# Tuning a minibinder against an enoyl-CoA hydratase

The target, an Acidobacteriota enoyl-CoA hydratase, or possibly one domain of it: MHGPAVGIGFSYVLASDISVATREATFSQSFVRVGLMPDGGSTYFLPGLVGYARAFELMATGATIKAEEALRLGLVNHVVPREELDPMVDALAARLAAAPQPALARIKAALSRGEQERLAAALDFEAEGQADCFASSDFLEGVTAFMQKRAPVFGKGKG

The starting 84-residue minibinder: SRFERFVEDFKESAKDIIRDPDVSEPARRIAREMLKVLDDADPDDPEKLIKKLVDILEKYIDAGNYSAVRLIQFALKQALFRVL

Computed backbone of the complex, before any changes:
């Protein structure tokens, strides 16, 4: 995890088995700021990490959170200074490589049981919903307002 | 500016799509239409540009080109989020 996470970047972090971020990292679900919904599996992964209510708030407001809050919420496993990122990732990888591989495989299988089907359903739902968002007059307004450096006024058209 | 950076980034993505031998012909066609619109972009009227881009996407959705449209939507999102 490095630098700002906006939209799709944020989703990738949520899909990792173990995640490490730098202190400077930020996280946001900024899709809503231009009239879009989250995708990339965010609607599946985020509530699994932070619970429904917090996930809804982050997605509906597009709020940016900093690495320390992401750690407190459970979005990331570790937050370290940038210079410590590579050594920490290397040490963790080495520890996992030395661990009993059949046990690790069973742990991953147990924790992810049924996930492939649930994630596929979420991705399909996101794709359908996102197509509707792109066709909405709110998308046109959201992007236009952003480019004009003004606040958007949503709800002008039938949607 | 945000607008100029968006236009520049999306133009480069559209060119990459046109040059990619593995993309579908409808995706290539959408990307060409988008390039023409982007070349004429007026920084004083970003609403006009965005409406034209959406109208192109809707045309190809109506023609049944869903996977090609999704590729272009992904490129559009990437360019937007770089300036958000």
């Amino acid at each position: 995890m490095h630098g700002p996470a906006v939209g799709i970047g944020f989703s990738y972090v949520l899909a990792s088995d173990i995640s490490v971020a730098t202190r400077e990292a930020t996280f946001s679900q900024s899709f809503v700021r231009v009239g879009l919904m989250p995708d990339g599996g965010s609607t599946y992964f985020l509530p699994g990490l932070v619970g429904y209510a917090r996930a809804f708030e982050l997605m509906a407001t597009g709020a940016t959170i900093k690495a320390e809050e992401a750690l407190r919420l459970g979005l990331v496993n570790h937050v370290v200074p940038r210079e410590e990122l590579d050594p920490m990732v290397d040490a963790l990888a080495a520890r996992l490589a030395a661990a009993p591989q059949p046990a690790l495989a069973r742990i991953k299988a147990a924790l992810s049981r049924g996930e492939q089907e649930r994630l596929a359903a979420a991705l399909d739902f996101e794709a359908e919903g996102q197509a509707d968002c792109f066709a909405s007059s709110d998308f046109l307004e959201g992007v236009t307002a952003f480019m004009q450096k003004r606040a958007p006024v949503f709800g002008k058209g039938k949607g | 500016s945000r607008f100029e950076r968006f236009v520049e980034d999306f133009k480069e993505s559209a060119k990459d799509i046109i040059r990619d031998p593995d993309v579908s012909e409808p995706a290539r066609r959408i990307a060409r239409e988008m390039l023409k619109v982007l070349d004429d972009a007026d920084p004083d009227d970003p609403e006009k540009l965005i409406k034209k881009l959406v109208d192109i996407l809707e045309k190809y959705i109506d023609a049944g080109n869903y996977s090609a449209v999704r590729l272009i939507q992904f490129a559009l999102k990437q360019a937007l989020f770089r300036v958000l």

The site is largely helical and hydrophobic. Binder helix 1 meets target Phe146, Met147 and Lys149, while helix 3 lies along the target stretch from Phe139 to Met147. Helix 4 and the binder's tail reach target Phe31, Val34, Asp39 and Phe134, among others.

Every structure and every effect on binding described here is computed rather than measured. Each step mutates the parent sequence, meaning the best binder so far, and is judged against it.

## Helix 4 and its neighbours along the target's phenylalanines

Step 1 evaluates glutamine 73 to arginine, and this binder is predicted to bind more strongly. Both side chains rest against target Phe134 from helix 4, so the contacts alone do not explain the gain. Arginine's flat, positive end may interact favorably with the aromatic ring. Arg73 joins the parent sequence.

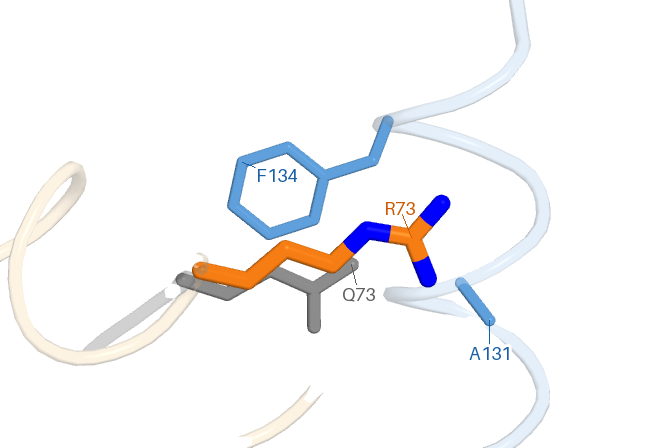
Glutamine 73 to arginine beside target Ala131 and Phe134, with the old side chain gray, the new one orange and the target's residues blue. Only one of the repeated predictions is pictured each time, with dashes for its possible hydrogen bonds; the discussion ignores those that don't recur across predictions.

Step 2 pairs arginine 2 to valine with arginine 73 to leucine, and the prediction looks like a large setback. No reliable bound arrangement emerges. In the parent, binder Arg2 lies against target Phe146 and Lys149 and hydrogen-bonds to the Phe146 backbone, which a valine side chain cannot do. Either mutation could be responsible.

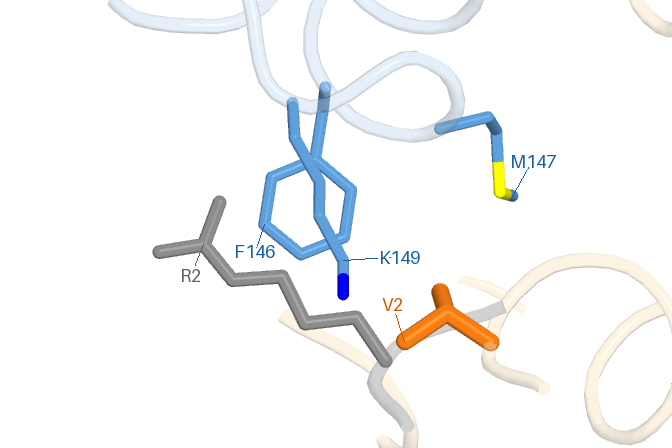
Arginine 2 to valine, with target Phe146, Met147 and Lys149.

Introduce arginine 73 to valine, in step 3, and you get a steep decline in predicted binding. The binder's placement becomes uncertain, perhaps because a short, branched side chain cannot reproduce arginine's contact with target Phe134.

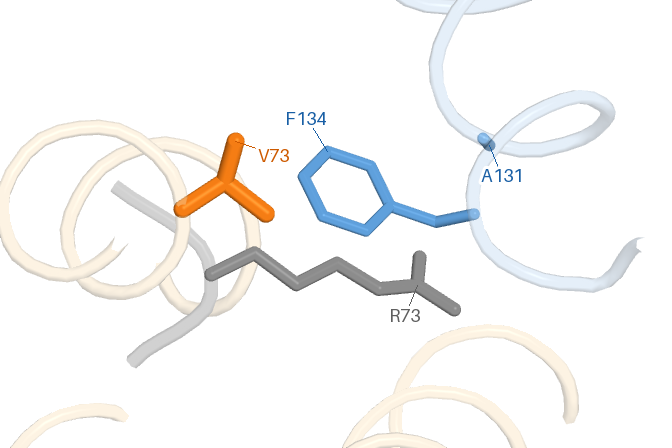
Arginine 73 to valine, with target Ala131 and Phe134.

Step 4 changes lysine 51 to alanine and lysine 77 to arginine, and the computed verdict is strongly destabilizing for binding. In the parent, Lys51 on helix 3 touches target Leu140, and Lys77 on helix 4 forms a salt bridge with target Asp39. One mutation trims a contacting side chain, and the other keeps the charge but alters its shape. The mutant finds no dependable fit, and the two effects cannot be separated.

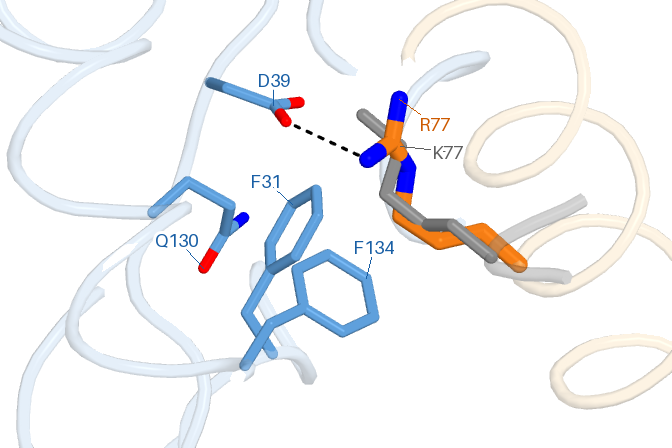
Lysine 77 to arginine, with target Phe31, Asp39, Gln130 and Phe134.

With leucine 76 to serine introduced in step 5, modelled affinity falls sharply, leaving no trustworthy complex. Leu76 on helix 4 sits against target Phe139 in the parent. Small, polar serine probably removes hydrophobic packing that supports the interface or the binder's own fold.

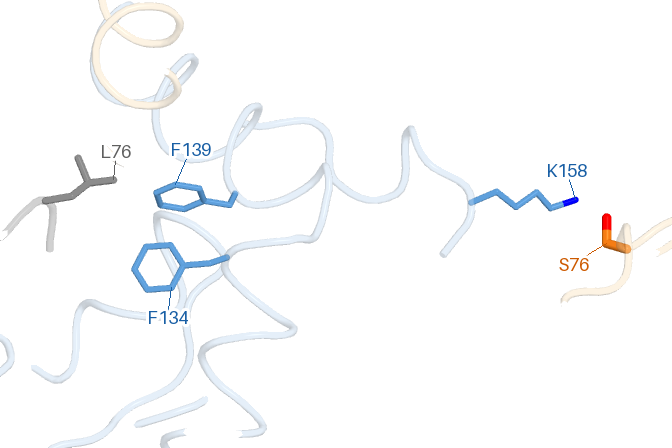
Leucine 76 to serine, overlaid on the parent's pose, with target Phe134, Phe139 and Lys158.

Step 6 evaluates arginine 73 to leucine alone, and this binder is predicted to bind far more weakly. It has no well-defined position, suggesting that hydrophobicity is not enough beside target Phe134. This mutation could account for step 2 by itself, so the effect of binder Val2 remains unknown.

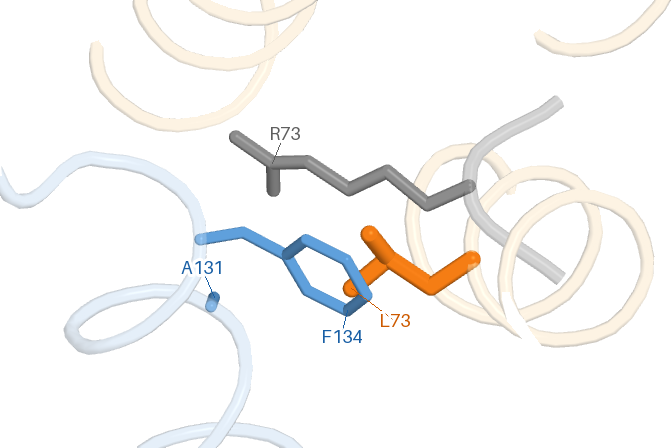
Arginine 73 to leucine, with target Ala131 and Phe134.

The step 7 mutant, arginine 2 to phenylalanine plus leucine 76 to alanine, looks much worse in the prediction and cannot be placed reliably. Phenylalanine cannot supply arginine's hydrogen bond to target Phe146, and alanine offers target Phe139 little surface. The shortening at position 76 echoes step 5, although neither mutation is isolated here.

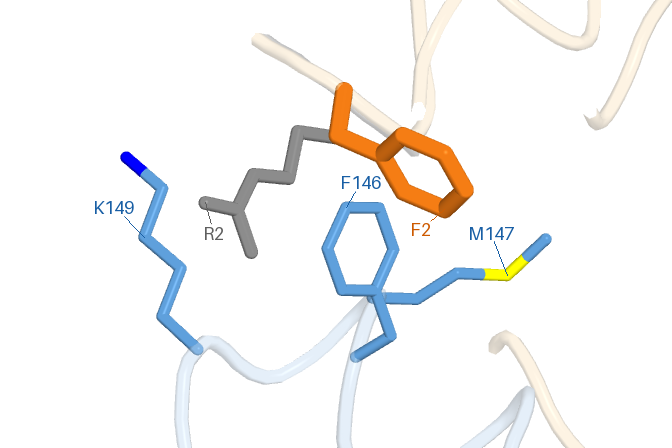
Arginine 2 to phenylalanine, with target Phe146, Met147 and Lys149.

Introduce arginine 73 to isoleucine, in step 8, and the result is a large decline in expected binding. Isoleucine keeps target Phe134 and adds Gln130 and Ala131. Binder Val54, Leu57 and Ile61 also gain contacts, while Pro46 loses target Gln148. More contacts evidently need not mean a better design, and the lost charge may matter more.

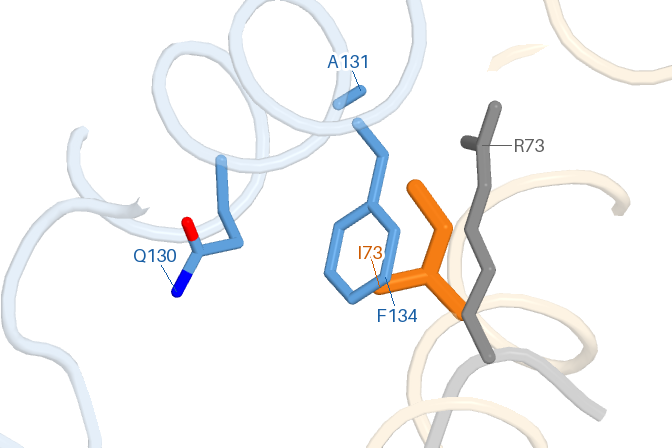
Arginine 73 to isoleucine, with target Gln130, Ala131 and Phe134.

## The binder's tail and the region around target Asp39

For step 9, leucine 84 to methionine, the computed verdict is stabilizing for binding. This terminal loop residue keeps its contacts with target Val34 and Phe146 and now also reaches Arg33. Methionine's longer, flexible chain plausibly fits this patch better while remaining hydrophobic. Met84 is carried forward alongside Arg73.

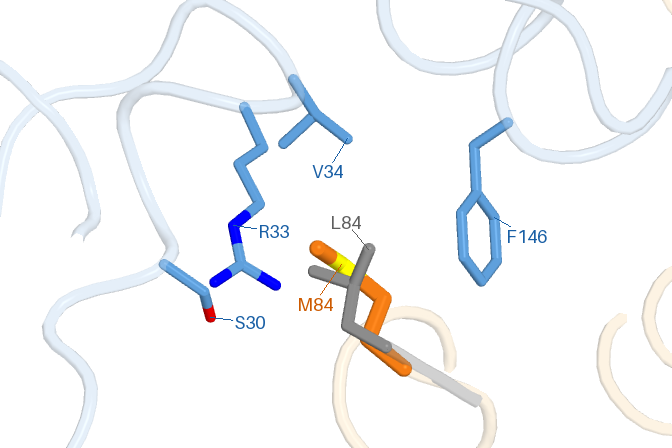
Leucine 84 to methionine, with target Ser30, Arg33, Val34 and Phe146.

With phenylalanine 81 to valine and methionine 84 to tyrosine in step 10, predicted affinity drops steeply, and no convincing complex forms. Valine on helix 4 may fall short of target Phe31, or tyrosine may be too bulky among target Arg33, Val34 and Phe146.

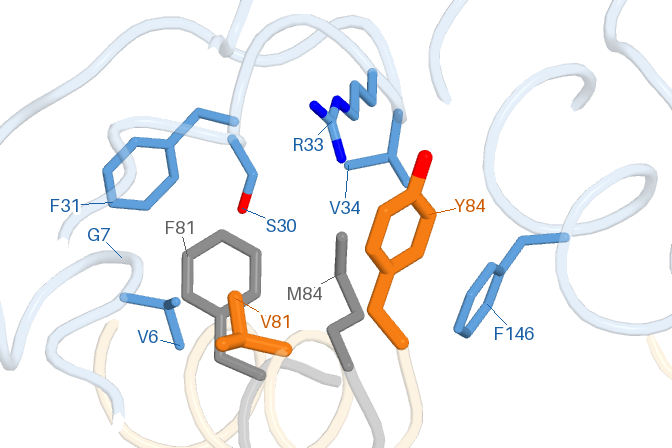
Methionine 84 to tyrosine and phenylalanine 81 to valine, with target residues including Phe31, Arg33, Val34 and Phe146.

Step 11 evaluates glutamate 47 to lysine with lysine 77 to glutamine, and this binder is expected to bind more weakly. On helix 3, Lys47 reverses the charge, keeps target Thr144 and adds Leu140. Binder Gln77 trades the salt bridge for hydrogen bonds to target Asp39 and Gln130, and touches Phe134. Binder Arg70 gains a salt bridge to target Asp124, but binder Arg2, Lys51 and Leu76 lose packing contacts. The cost cannot be assigned to one mutation.

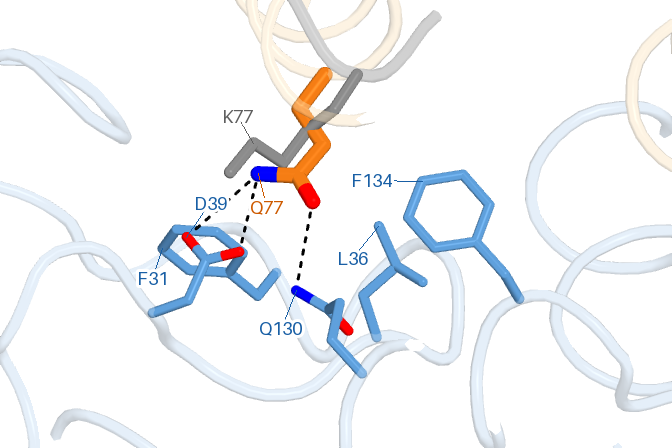
Lysine 77 to glutamine, with target Phe31, Leu36, Asp39, Gln130 and Phe134.

## Helix 1 at target Met147

In step 12, the phenylalanine 6 to alanine mutant looks like a major loss in predicted binding. The ring rests on target Met147, whereas alanine makes no consistent contact. The binder shifts and picks up other contacts, but its Arg2 lets go of target Phe146 and Met147, hydrogen bond included. Phe6 therefore seems to hold helix 1 in place.

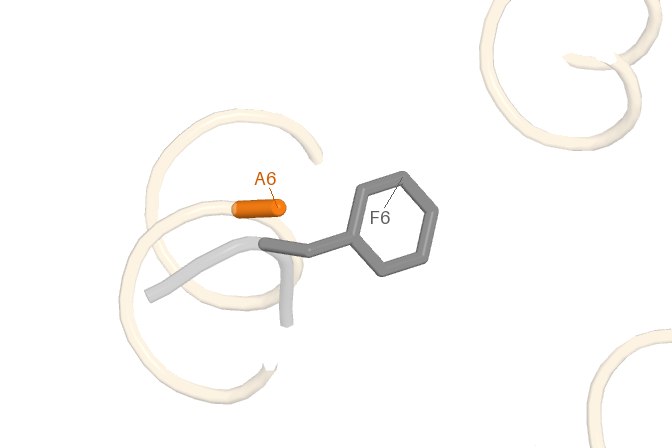
Phenylalanine 6 to alanine, with the old binder overlaid on the new pose and no target residue near enough to draw.

## Helices 3 and 4 around target Phe134 and Phe31

Introduce arginine 73 to phenylalanine, in step 13, and modelled binding declines. The ring keeps target Phe134 and adds Leu36 and Gln130, while binder Leu76 loses target Phe139. The penalty is milder than with valine, leucine or isoleucine, perhaps because a flat ring partly imitates arginine's flat end.

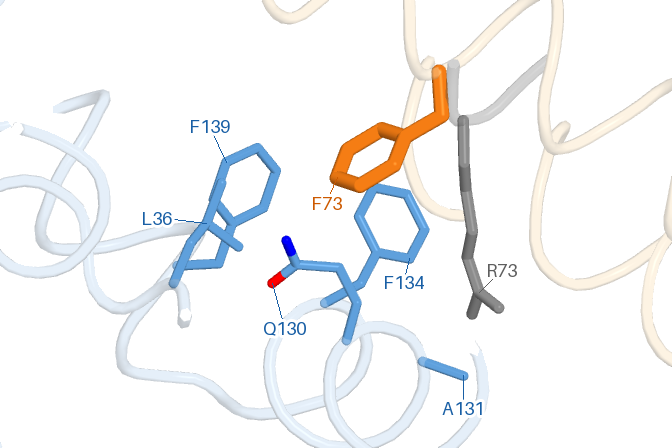
Arginine 73 to phenylalanine, with target Leu36, Gln130, Ala131, Phe134 and Phe139.

Step 14 changes phenylalanine 81 to histidine, and the predicted verdict is roughly neutral. Either ring contacts target Phe31, and binder Lys77 and Met84 gain contacts nearby. The position appears to tolerate a smaller, more polar ring, but the parent sequence keeps Phe81.

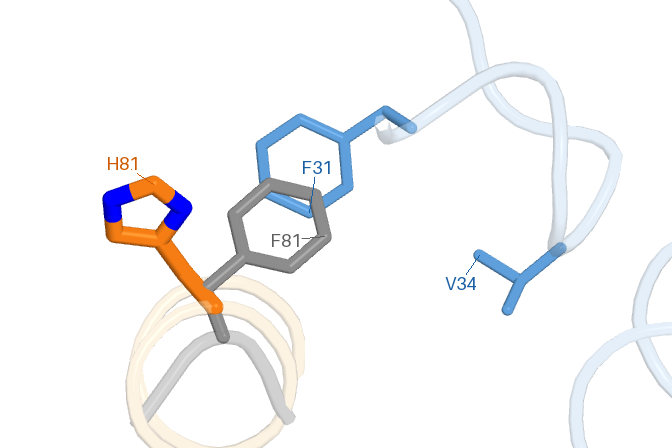
Phenylalanine 81 to histidine, with target Phe31 and Val34.

With arginine 73 to isoleucine and leucine 80 to alanine in step 15, computed affinity falls a long way, and the binding mode is unresolved. Alanine probably gives up leucine's contact from helix 4 to target Val143. However, Ile73 is already very costly alone, so this says little about position 80.

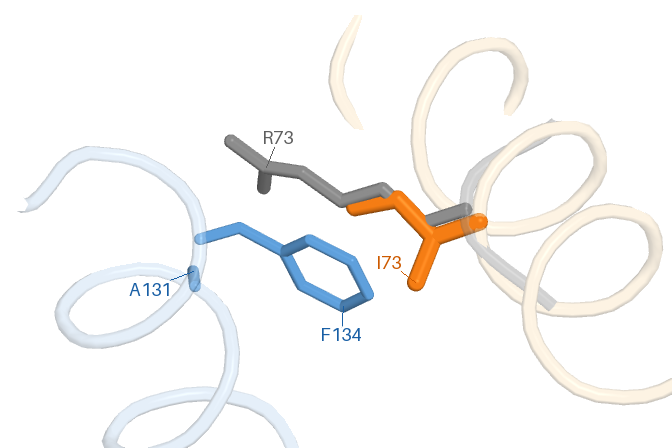
Arginine 73 to isoleucine, overlaid on the parent's pose, with target Ala131 and Phe134.

Step 16 evaluates glutamate 58 to tyrosine, and predicted binding is weaker. Glutamate on helix 3 only grazes target Ala135. Tyrosine lies against it and hydrogen-bonds to the backbone of target Phe134 and Ala135. Elsewhere, binder Glu47 gains target Leu140 and binder Arg2 loses target Met147. These contacts do not clearly explain the decline.

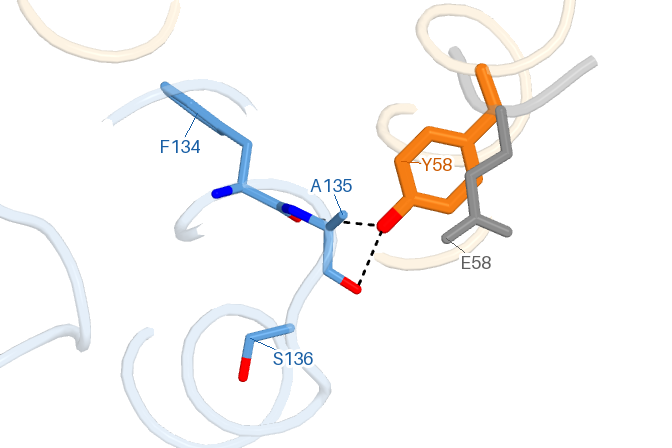
Glutamate 58 to tyrosine, with target Phe134, Ala135 and Ser136.

The arginine 73 to tyrosine mutant of step 17 looks like a setback in the prediction. Tyrosine touches target Gln130 and Phe134 and hydrogen-bonds to Asp39 and Gln130, while binder Arg2 and Leu76 lose packing contacts. As in step 13, a neutral ring seems an incomplete substitute for arginine, even with added hydrogen bonds.

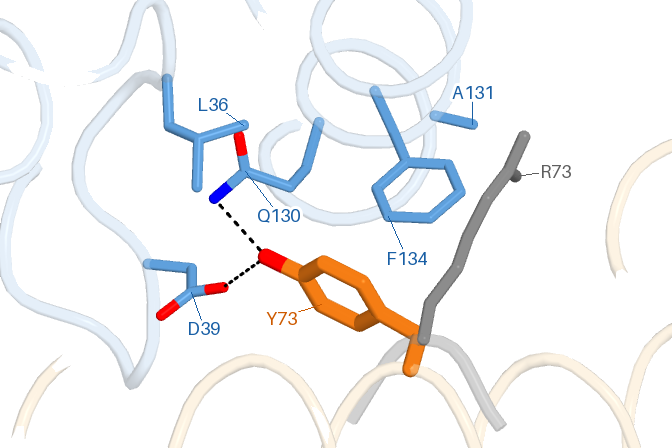
Arginine 73 to tyrosine, with target Leu36, Asp39, Gln130, Ala131 and Phe134.

Introduce lysine 77 to serine and phenylalanine 81 to methionine, in step 18, and you get a large improvement in predicted binding. Serine replaces the salt bridge to target Asp39 with a hydrogen bond and touches Phe134. Methionine keeps target Phe31 and adds Ser30. Binder Glu47 and Leu57 gain packing, Arg2 and Leu76 lose some, and Arg70 forms a salt bridge with target Asp124.

Smaller or more flexible side chains may let helix 4 settle better. Yet many of these contact changes also appear in step 11, so they cannot be the whole explanation, and neither mutation earns the credit alone. Both enter the parent sequence.

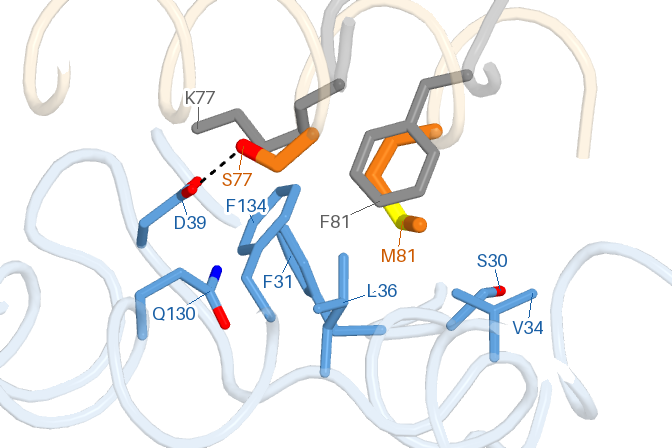
Lysine 77 to serine and phenylalanine 81 to methionine, with target residues including Ser30, Phe31, Asp39 and Phe134.

## The whole interface

The best design carries Arg73, Ser77, Met81 and Met84. It has a confidently modelled interface and is predicted to bind far better than the starting design.

Its sequence: SRFERFVEDFKESAKDIIRDPDVSEPARRIAREMLKVLDDADPDDPEKLIKKLVDILEKYIDAGNYSAVRLIRFALSQALMRVM

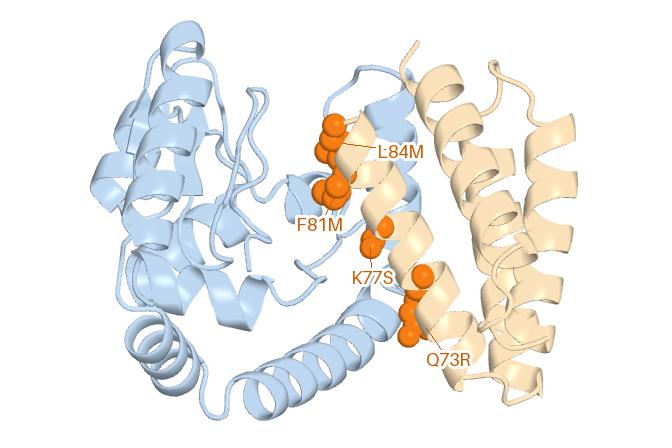
The final complex, with the target pale blue, the binder pale orange and the side chains that differ from the start as orange spheres.

The predictions favor arginine at binder position 73 against target Phe134, a bulky hydrophobic residue such as Phe6 against target Met147, and leucine at 76. Near target residues 30 to 39, they favor flexible methionine at 84 and the combination of small, hydrogen-bonding Ser77 with Met81. Binder Arg2, bonded to the backbone of target Phe146, and Leu80, against target Phe139 and Val143, are sensible to keep, though neither is tested alone.

The predictions argue against aromatic and especially branched aliphatic residues at 73, alanine at 6, serine at 76 and tyrosine at 58. On this target, extra contacts alone are a poor reason to keep a mutation.